# Fitting a minibinder to a greasy patch with an acidic rim

An exposed hydrophobic patch bordered by acidic side chains poses a double problem: a binder has to cover the greasy surface without cutting the nearby charges off from water or a partner. Our target, a carrier domain-containing protein from the PVC group of bacteria, presents such a site to a helical, 68-residue minibinder. All structures and outcomes here are computed predictions, unverified by experiment.

Target sequence: MDENIEQQIKEMIVERLFLKIKPQDMENDKGLIDVYGIDSFNIMEIVVGLEELYGITIKPGEFKLSNFKTVGTIAEFVRSKKK

Starting binder: MSYRTLARVVKRTADVGRVVLESAKEEGGMSDANIARLERLLEDVDAAPEPDERKGREIADLVVDYLQ

The binder lays its first and third helices across target Phe41, Met44, Val48 and Phe63, with Asp39, Glu45, Glu51 and Glu52 around them. Each step mutates the parent, meaning the best binder so far.

## The first helix and its surroundings

Step 1 combines Leu6Lys, Arg8His and Thr13Met. Leu6 touches target Phe41, Arg8 meets target Val48 and Glu52, and Thr13 rests on target Met44. Predicted binding drops sharply. The Phe41 contact at position 6 and the Glu52 salt bridge both disappear, and either loss could contribute.

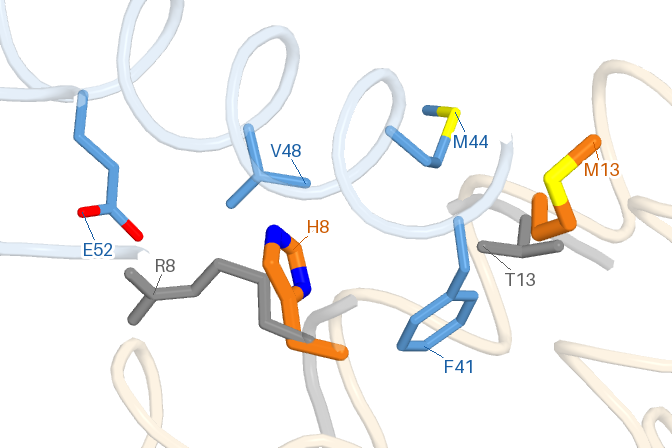
Arg8His and Thr13Met near target Phe41, Met44, Val48 and Glu52, with old side chains gray, new ones orange and target residues blue. Each close-up shows one of several predicted models, with close polar atoms joined by dashes; only those that persist from model to model count as bonds in the text.

Step 2 makes Val19Tyr, where the valine touches target Pro60. We'd expect this variant to bind more strongly than the parent, so it takes over. The tyrosine reaches target Gly61 as well, probably because its broad ring covers surface that valine cannot.

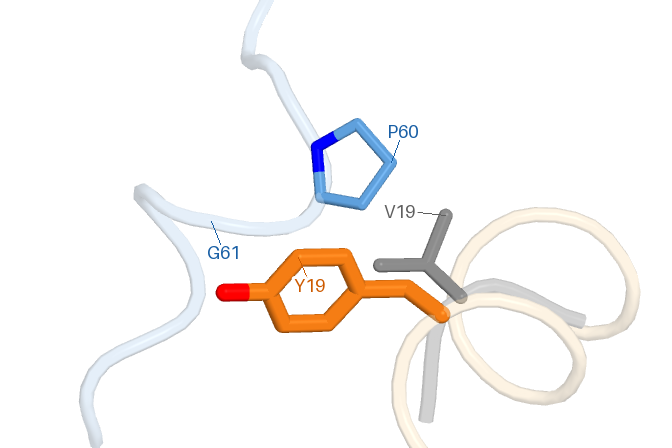
Val19Tyr beside target Pro60 and Gly61.

Step 3 tries Leu6Phe, Arg12Asn and Gln68Leu. Leu6 and Gln68 touch target Phe41 and Leu65 respectively, while Arg12 engages target Val48, Glu51 and the Ile58 backbone. With these mutations, the binder is predicted to bind far worse. Positions 6 and 68 keep their partners, but the short Asn12 only grazes target Val47, making it the main suspect.

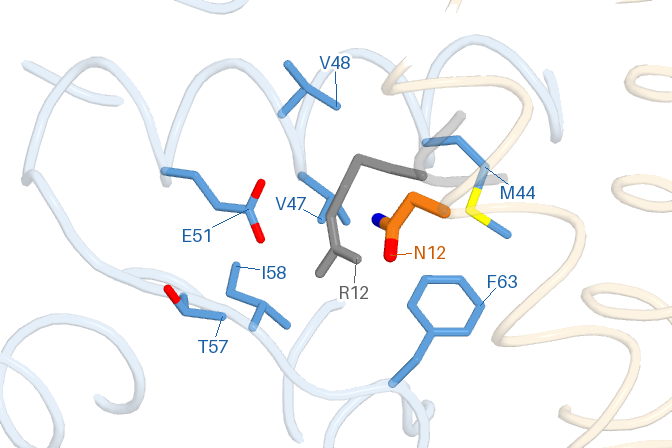
Arg12Asn among target Val47, Val48, Glu51 and Ile58.

Step 4 brings Arg8Tyr, Val16Ile and Glu53Val. Arg8 pairs with target Glu51 and Glu52, Val16 touches target Pro60 and Phe63, and Glu53 lies against target Phe41. Modelled binding goes up, and all three carry forward. Tyr8 keeps target Val48 but loses the salt bridges, while Ile16 and Val53 keep their partners. A greasier contact surface may outweigh the lost charge pairs.

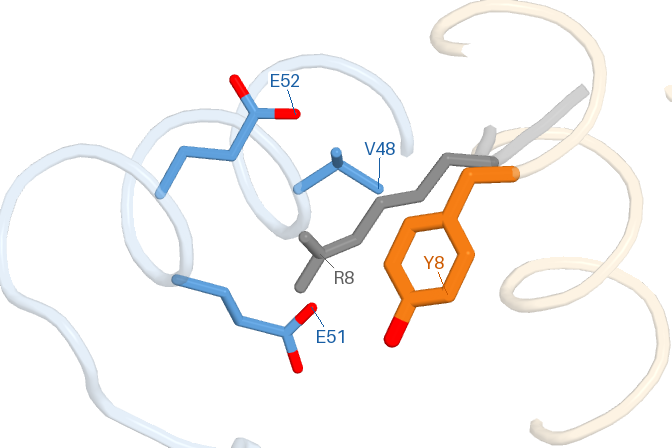
Arg8Tyr beside target Val48, Glu51 and Glu52.

Step 5 joins Val9Thr to the reversions Ile16Val and Tyr19Val. Val9 sits among target Phe41, Met44, Glu45 and Val48, and the other two cover target Pro60. We'd expect much weaker binding than the parent's. Thr9 keeps its neighbors but puts a hydroxyl in a largely greasy spot, and both reversions shed contacts, so the cost may be shared.

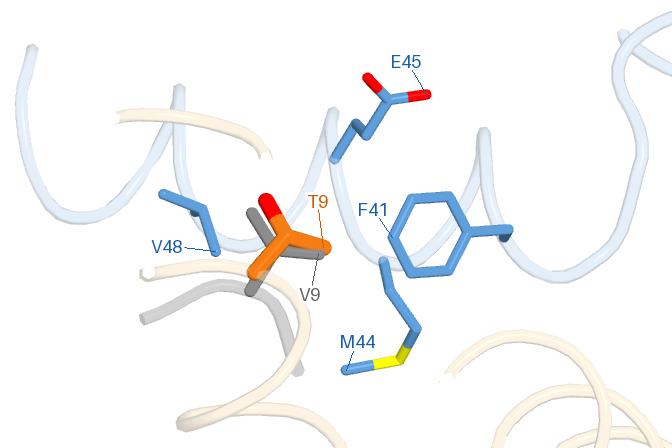
Val9Thr among target Phe41, Met44, Glu45 and Val48.

## The third helix and the polar rim

Step 6 makes Arg57Ser, Asp61Glu and Val64Ile. Arg57 forms a salt bridge with target Asp39, Asp61 hydrogen-bonds to target Ser40, and Val64 touches target Ser40 and Leu65. The binder is predicted to bind worse. Both polar links vanish, which Ile64's added contact with target Phe63 apparently cannot offset.

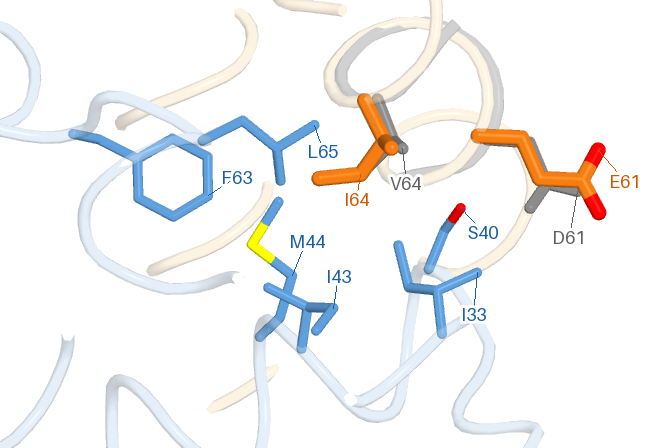
Val64Ile and Asp61Glu near target Ser40, Phe63 and Leu65.

Step 7 tests Thr5Arg on the first helix, where the threonine just brushes target Arg16 and Glu52. Predicted binding stays put, and the parent is kept. Arg5 lies against target Arg16, so repulsion between like charges may cancel the extra contact.

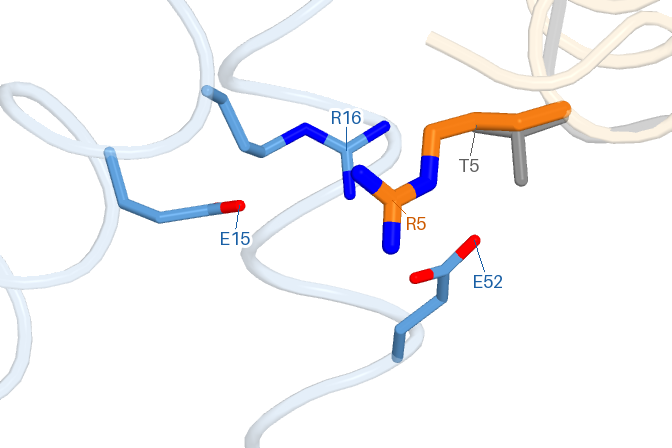
Thr5Arg near target Glu15, Arg16 and Glu52.

Step 8 combines Arg57Tyr, Ala60Val and Gln68Met. Arg57 pairs with target Asp39, Ala60 nestles against target Ser40, Phe41 and Met44, and Gln68 touches target Leu65. We'd expect binding to be far weaker. The Asp39 salt bridge goes, as does binder Asp61's hydrogen bond. Val60 loses Met44 despite being larger, suggesting that its branched side chain props the surfaces apart.

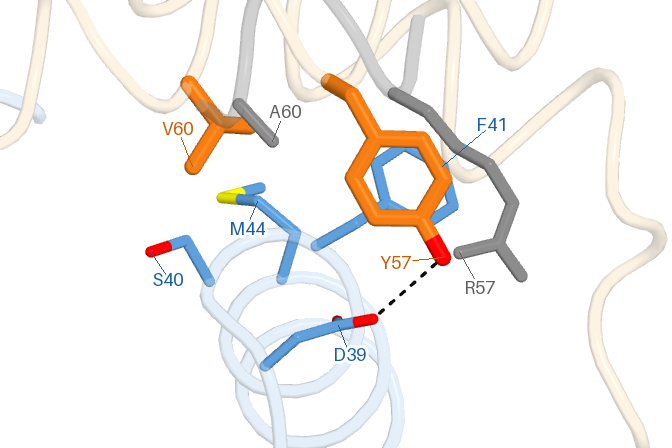
Ala60Val and Arg57Tyr beside target Asp39, Ser40, Phe41 and Met44.

Step 9 makes Gln68Tyr at the binder's tail, next to target Leu65. With this mutation, the binder is predicted to bind much worse. Tyr68 keeps Leu65 and gains a hydrogen bond to target Asp34, while binder Val64 slips off Leu65. These contacts don't explain so large a drop.

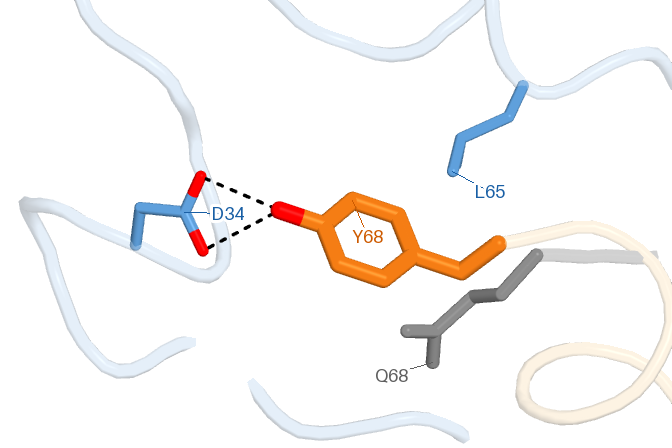
Gln68Tyr with target Asp34 and Leu65.

## The center of the patch

Step 10 tries Val9Phe, Val63Phe and Leu67Ala. Val9 sits mid-patch, Val63 touches target Met44, and Leu67 covers target Phe63 and Leu65. Computed binding falls steeply. No reliable bound arrangement emerges, so crowding by the two new rings is only a guess.

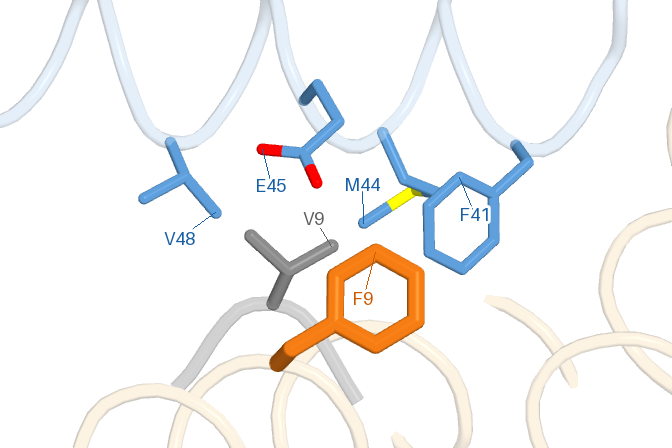
Val9Phe with target Phe41, Met44, Glu45 and Val48.

Step 11 makes Ala60Gln, replacing the methyl group that faces target Ser40, Phe41 and Met44. We'd expect far weaker binding than the parent's. Again the binder cannot be placed with confidence, plausibly because glutamine is too long for this space.

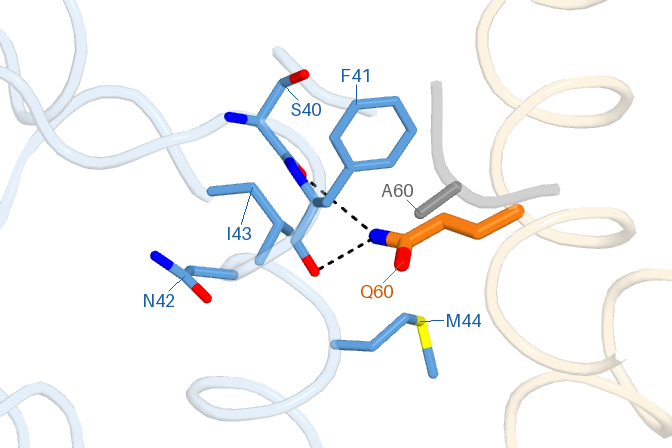
Ala60Gln near target Ser40, Phe41, Asn42, Ile43 and Met44.

Step 12 tries Ala60Ser against the same three target residues. The binder is predicted to bind about equally well, so the parent keeps alanine. Serine preserves the contacts and hydrogen-bonds to the target's Phe41 backbone. It seems small enough to fit, though the bond may only repay the cost of stripping water from its hydroxyl.

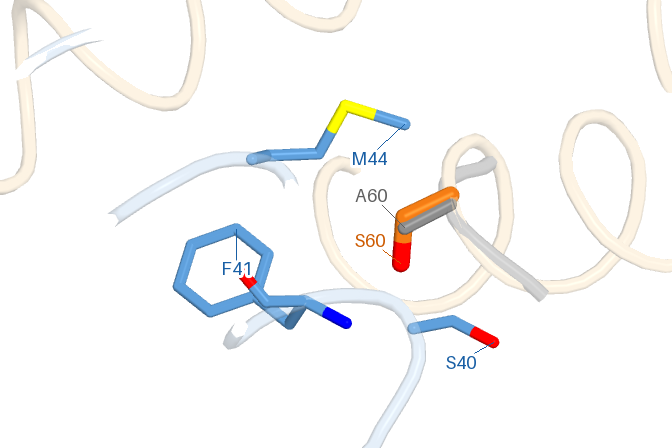
Ala60Ser against target Ser40, Phe41 and Met44.

## The second helix

Step 13 makes Ala33Glu, at a position with no lasting target contact. Predicted binding holds level, and the mutation is not kept. The glutamate also stays clear of the target, which likely explains the indifference.

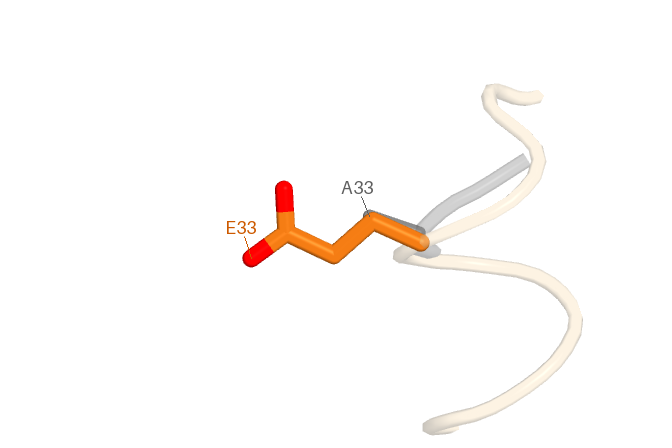
Ala33Glu, with no target residue close enough to draw.

## From target Val48 across to Phe63

Step 14 combines Tyr8Arg, Val9Ile and Asp15Ser. Tyr8 rests on target Val48, Val9 occupies the center, and Asp15 skims target Pro60. We'd expect much weaker binding. Arg8 regains its salt bridges and the others keep their neighbors, so the contacts offer no clear cause. Isoleucine's extra carbon may overfill the central site.

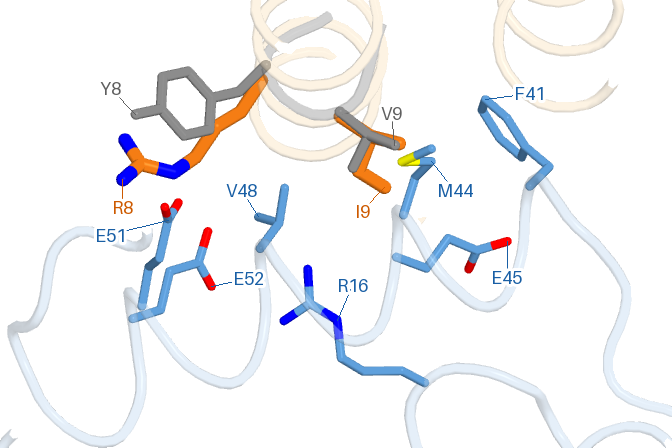
Val9Ile and Tyr8Arg near target Phe41, Met44, Val48, Glu51 and Glu52.

Step 15 makes Leu67Met, where the leucine spans target Phe63 and Leu65. With methionine, the binder is predicted to bind worse. Only the Phe63 contact remains, suggesting that leucine's forked tip bridges the pair better than a flexible, unbranched chain.

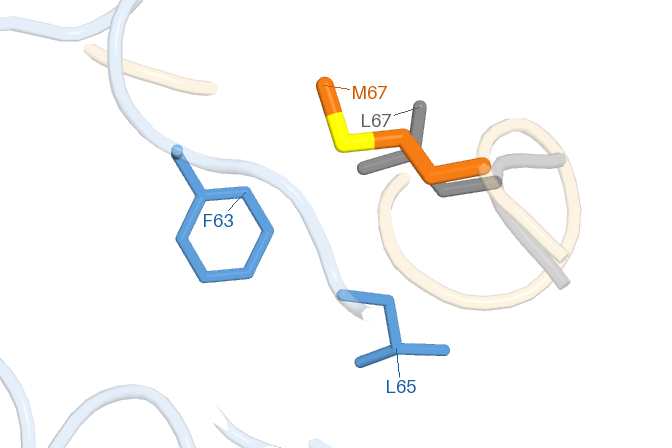
Leu67Met beside target Phe63 and Leu65.

Step 16 brings Tyr8Arg, Arg12Phe and Ala60Ser. Tyr8 touches target Val48, Arg12 engages target Val48, Glu51 and the Ile58 backbone, and Ala60 faces target Ser40, Phe41 and Met44. Modelled binding rises, making this the new parent. Phe12 settles against target Met44, Val47, Ile58 and Phe63, Arg8 pairs with target Glu51 and Glu52, and Ser60 hydrogen-bonds to target Ser40 and the Phe41 backbone. Since Ala60Ser alone is neutral, the gain may reflect a division of labor, with the ring covering greasy surface while Arg8 serves the acids.

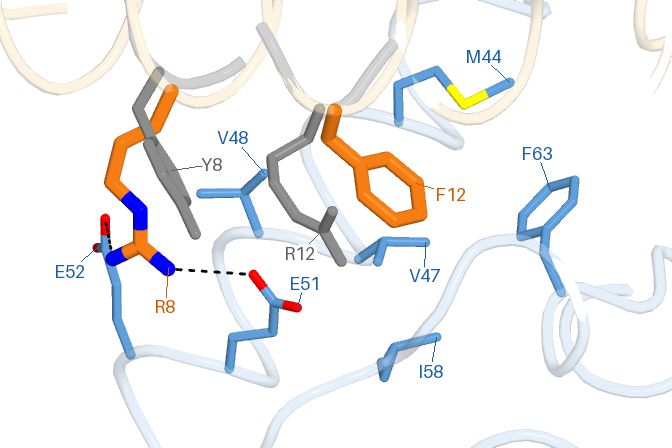
Arg12Phe and Tyr8Arg among target Met44, Val47, Glu51, Glu52, Ile58 and Phe63.

Step 17 makes Ile16Leu, where the isoleucine touches target Pro60 and Phe63. We'd expect stronger binding than the parent's, and leucine is kept. It holds both contacts and adds target Met44. The two side chains are the same size, so moving the branch outward probably improves the fit.

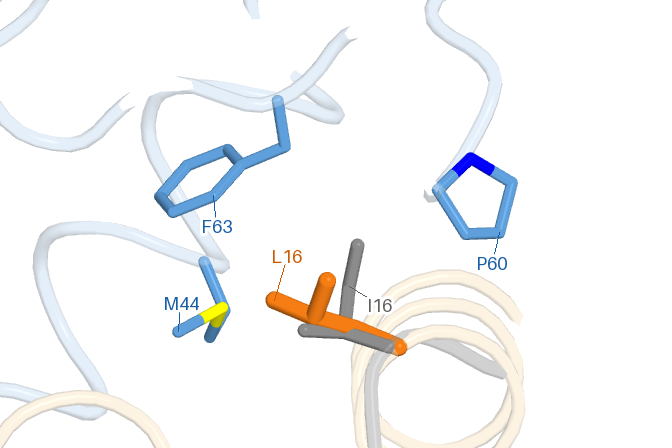
Ile16Leu against target Met44, Pro60 and Phe63.

Step 18 tries Val10Ala, Leu16Ser and Asp61Ser. Val10 grazes target Phe41, Leu16 covers target Met44, Pro60 and Phe63, and Asp61 bonds to target Ser40. The binder is predicted to bind worse. Ala10 makes no lasting contact, Ser16 hardly reaches the target, and Ser61 keeps only its backbone hydrogen bond, so smaller side chains seem to leave gaps.

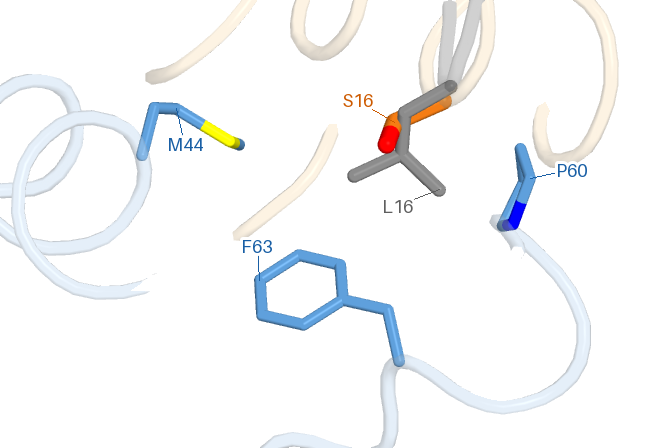
Leu16Ser near target Met44, Pro60 and Phe63.

## The whole interface

The best design comes from step 17 and is predicted to bind far better than the start. It carries Arg12Phe, Val16Leu, Val19Tyr, Glu53Val and Ala60Ser, with position 8 back at arginine.

Final binder: MSYRTLARVVKFTADLGRYVLESAKEEGGMSDANIARLERLLEDVDAAPEPDVRKGREISDLVVDYLQ

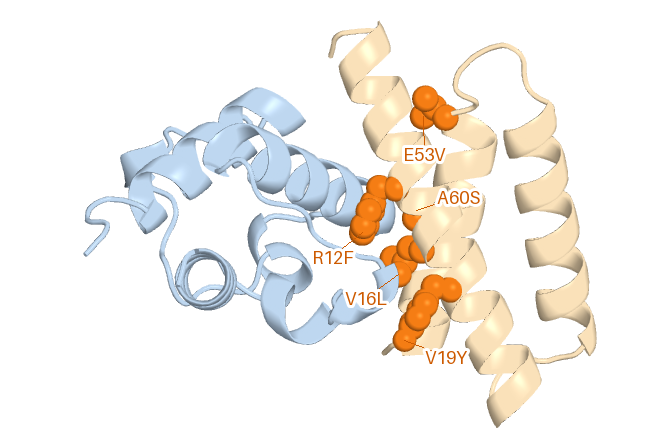
The final complex, with the target pale blue, the binder pale orange and side chains that differ from the start as orange spheres.

The predictions favor closely fitted hydrophobic side chains on the binder's first helix: valine at 9, phenylalanine at 12, leucine at 16 and tyrosine at 19, covering the target from Phe41 and Met44 to Pro60 and Phe63. On the third helix they favor leucine at 67 and a small residue, alanine or serine, at 60.

Around that core, the favored design pairs binder Arg8 with target Glu51 and Glu52, Arg57 with target Asp39, and Asp61 with target Ser40. Support for these pairings, as for positions 9 and 12, comes only from combined mutations. The predictions argue against bulk at binder positions 9 and 60, short polar residues at 9, 12 and 16, and tyrosine at 68.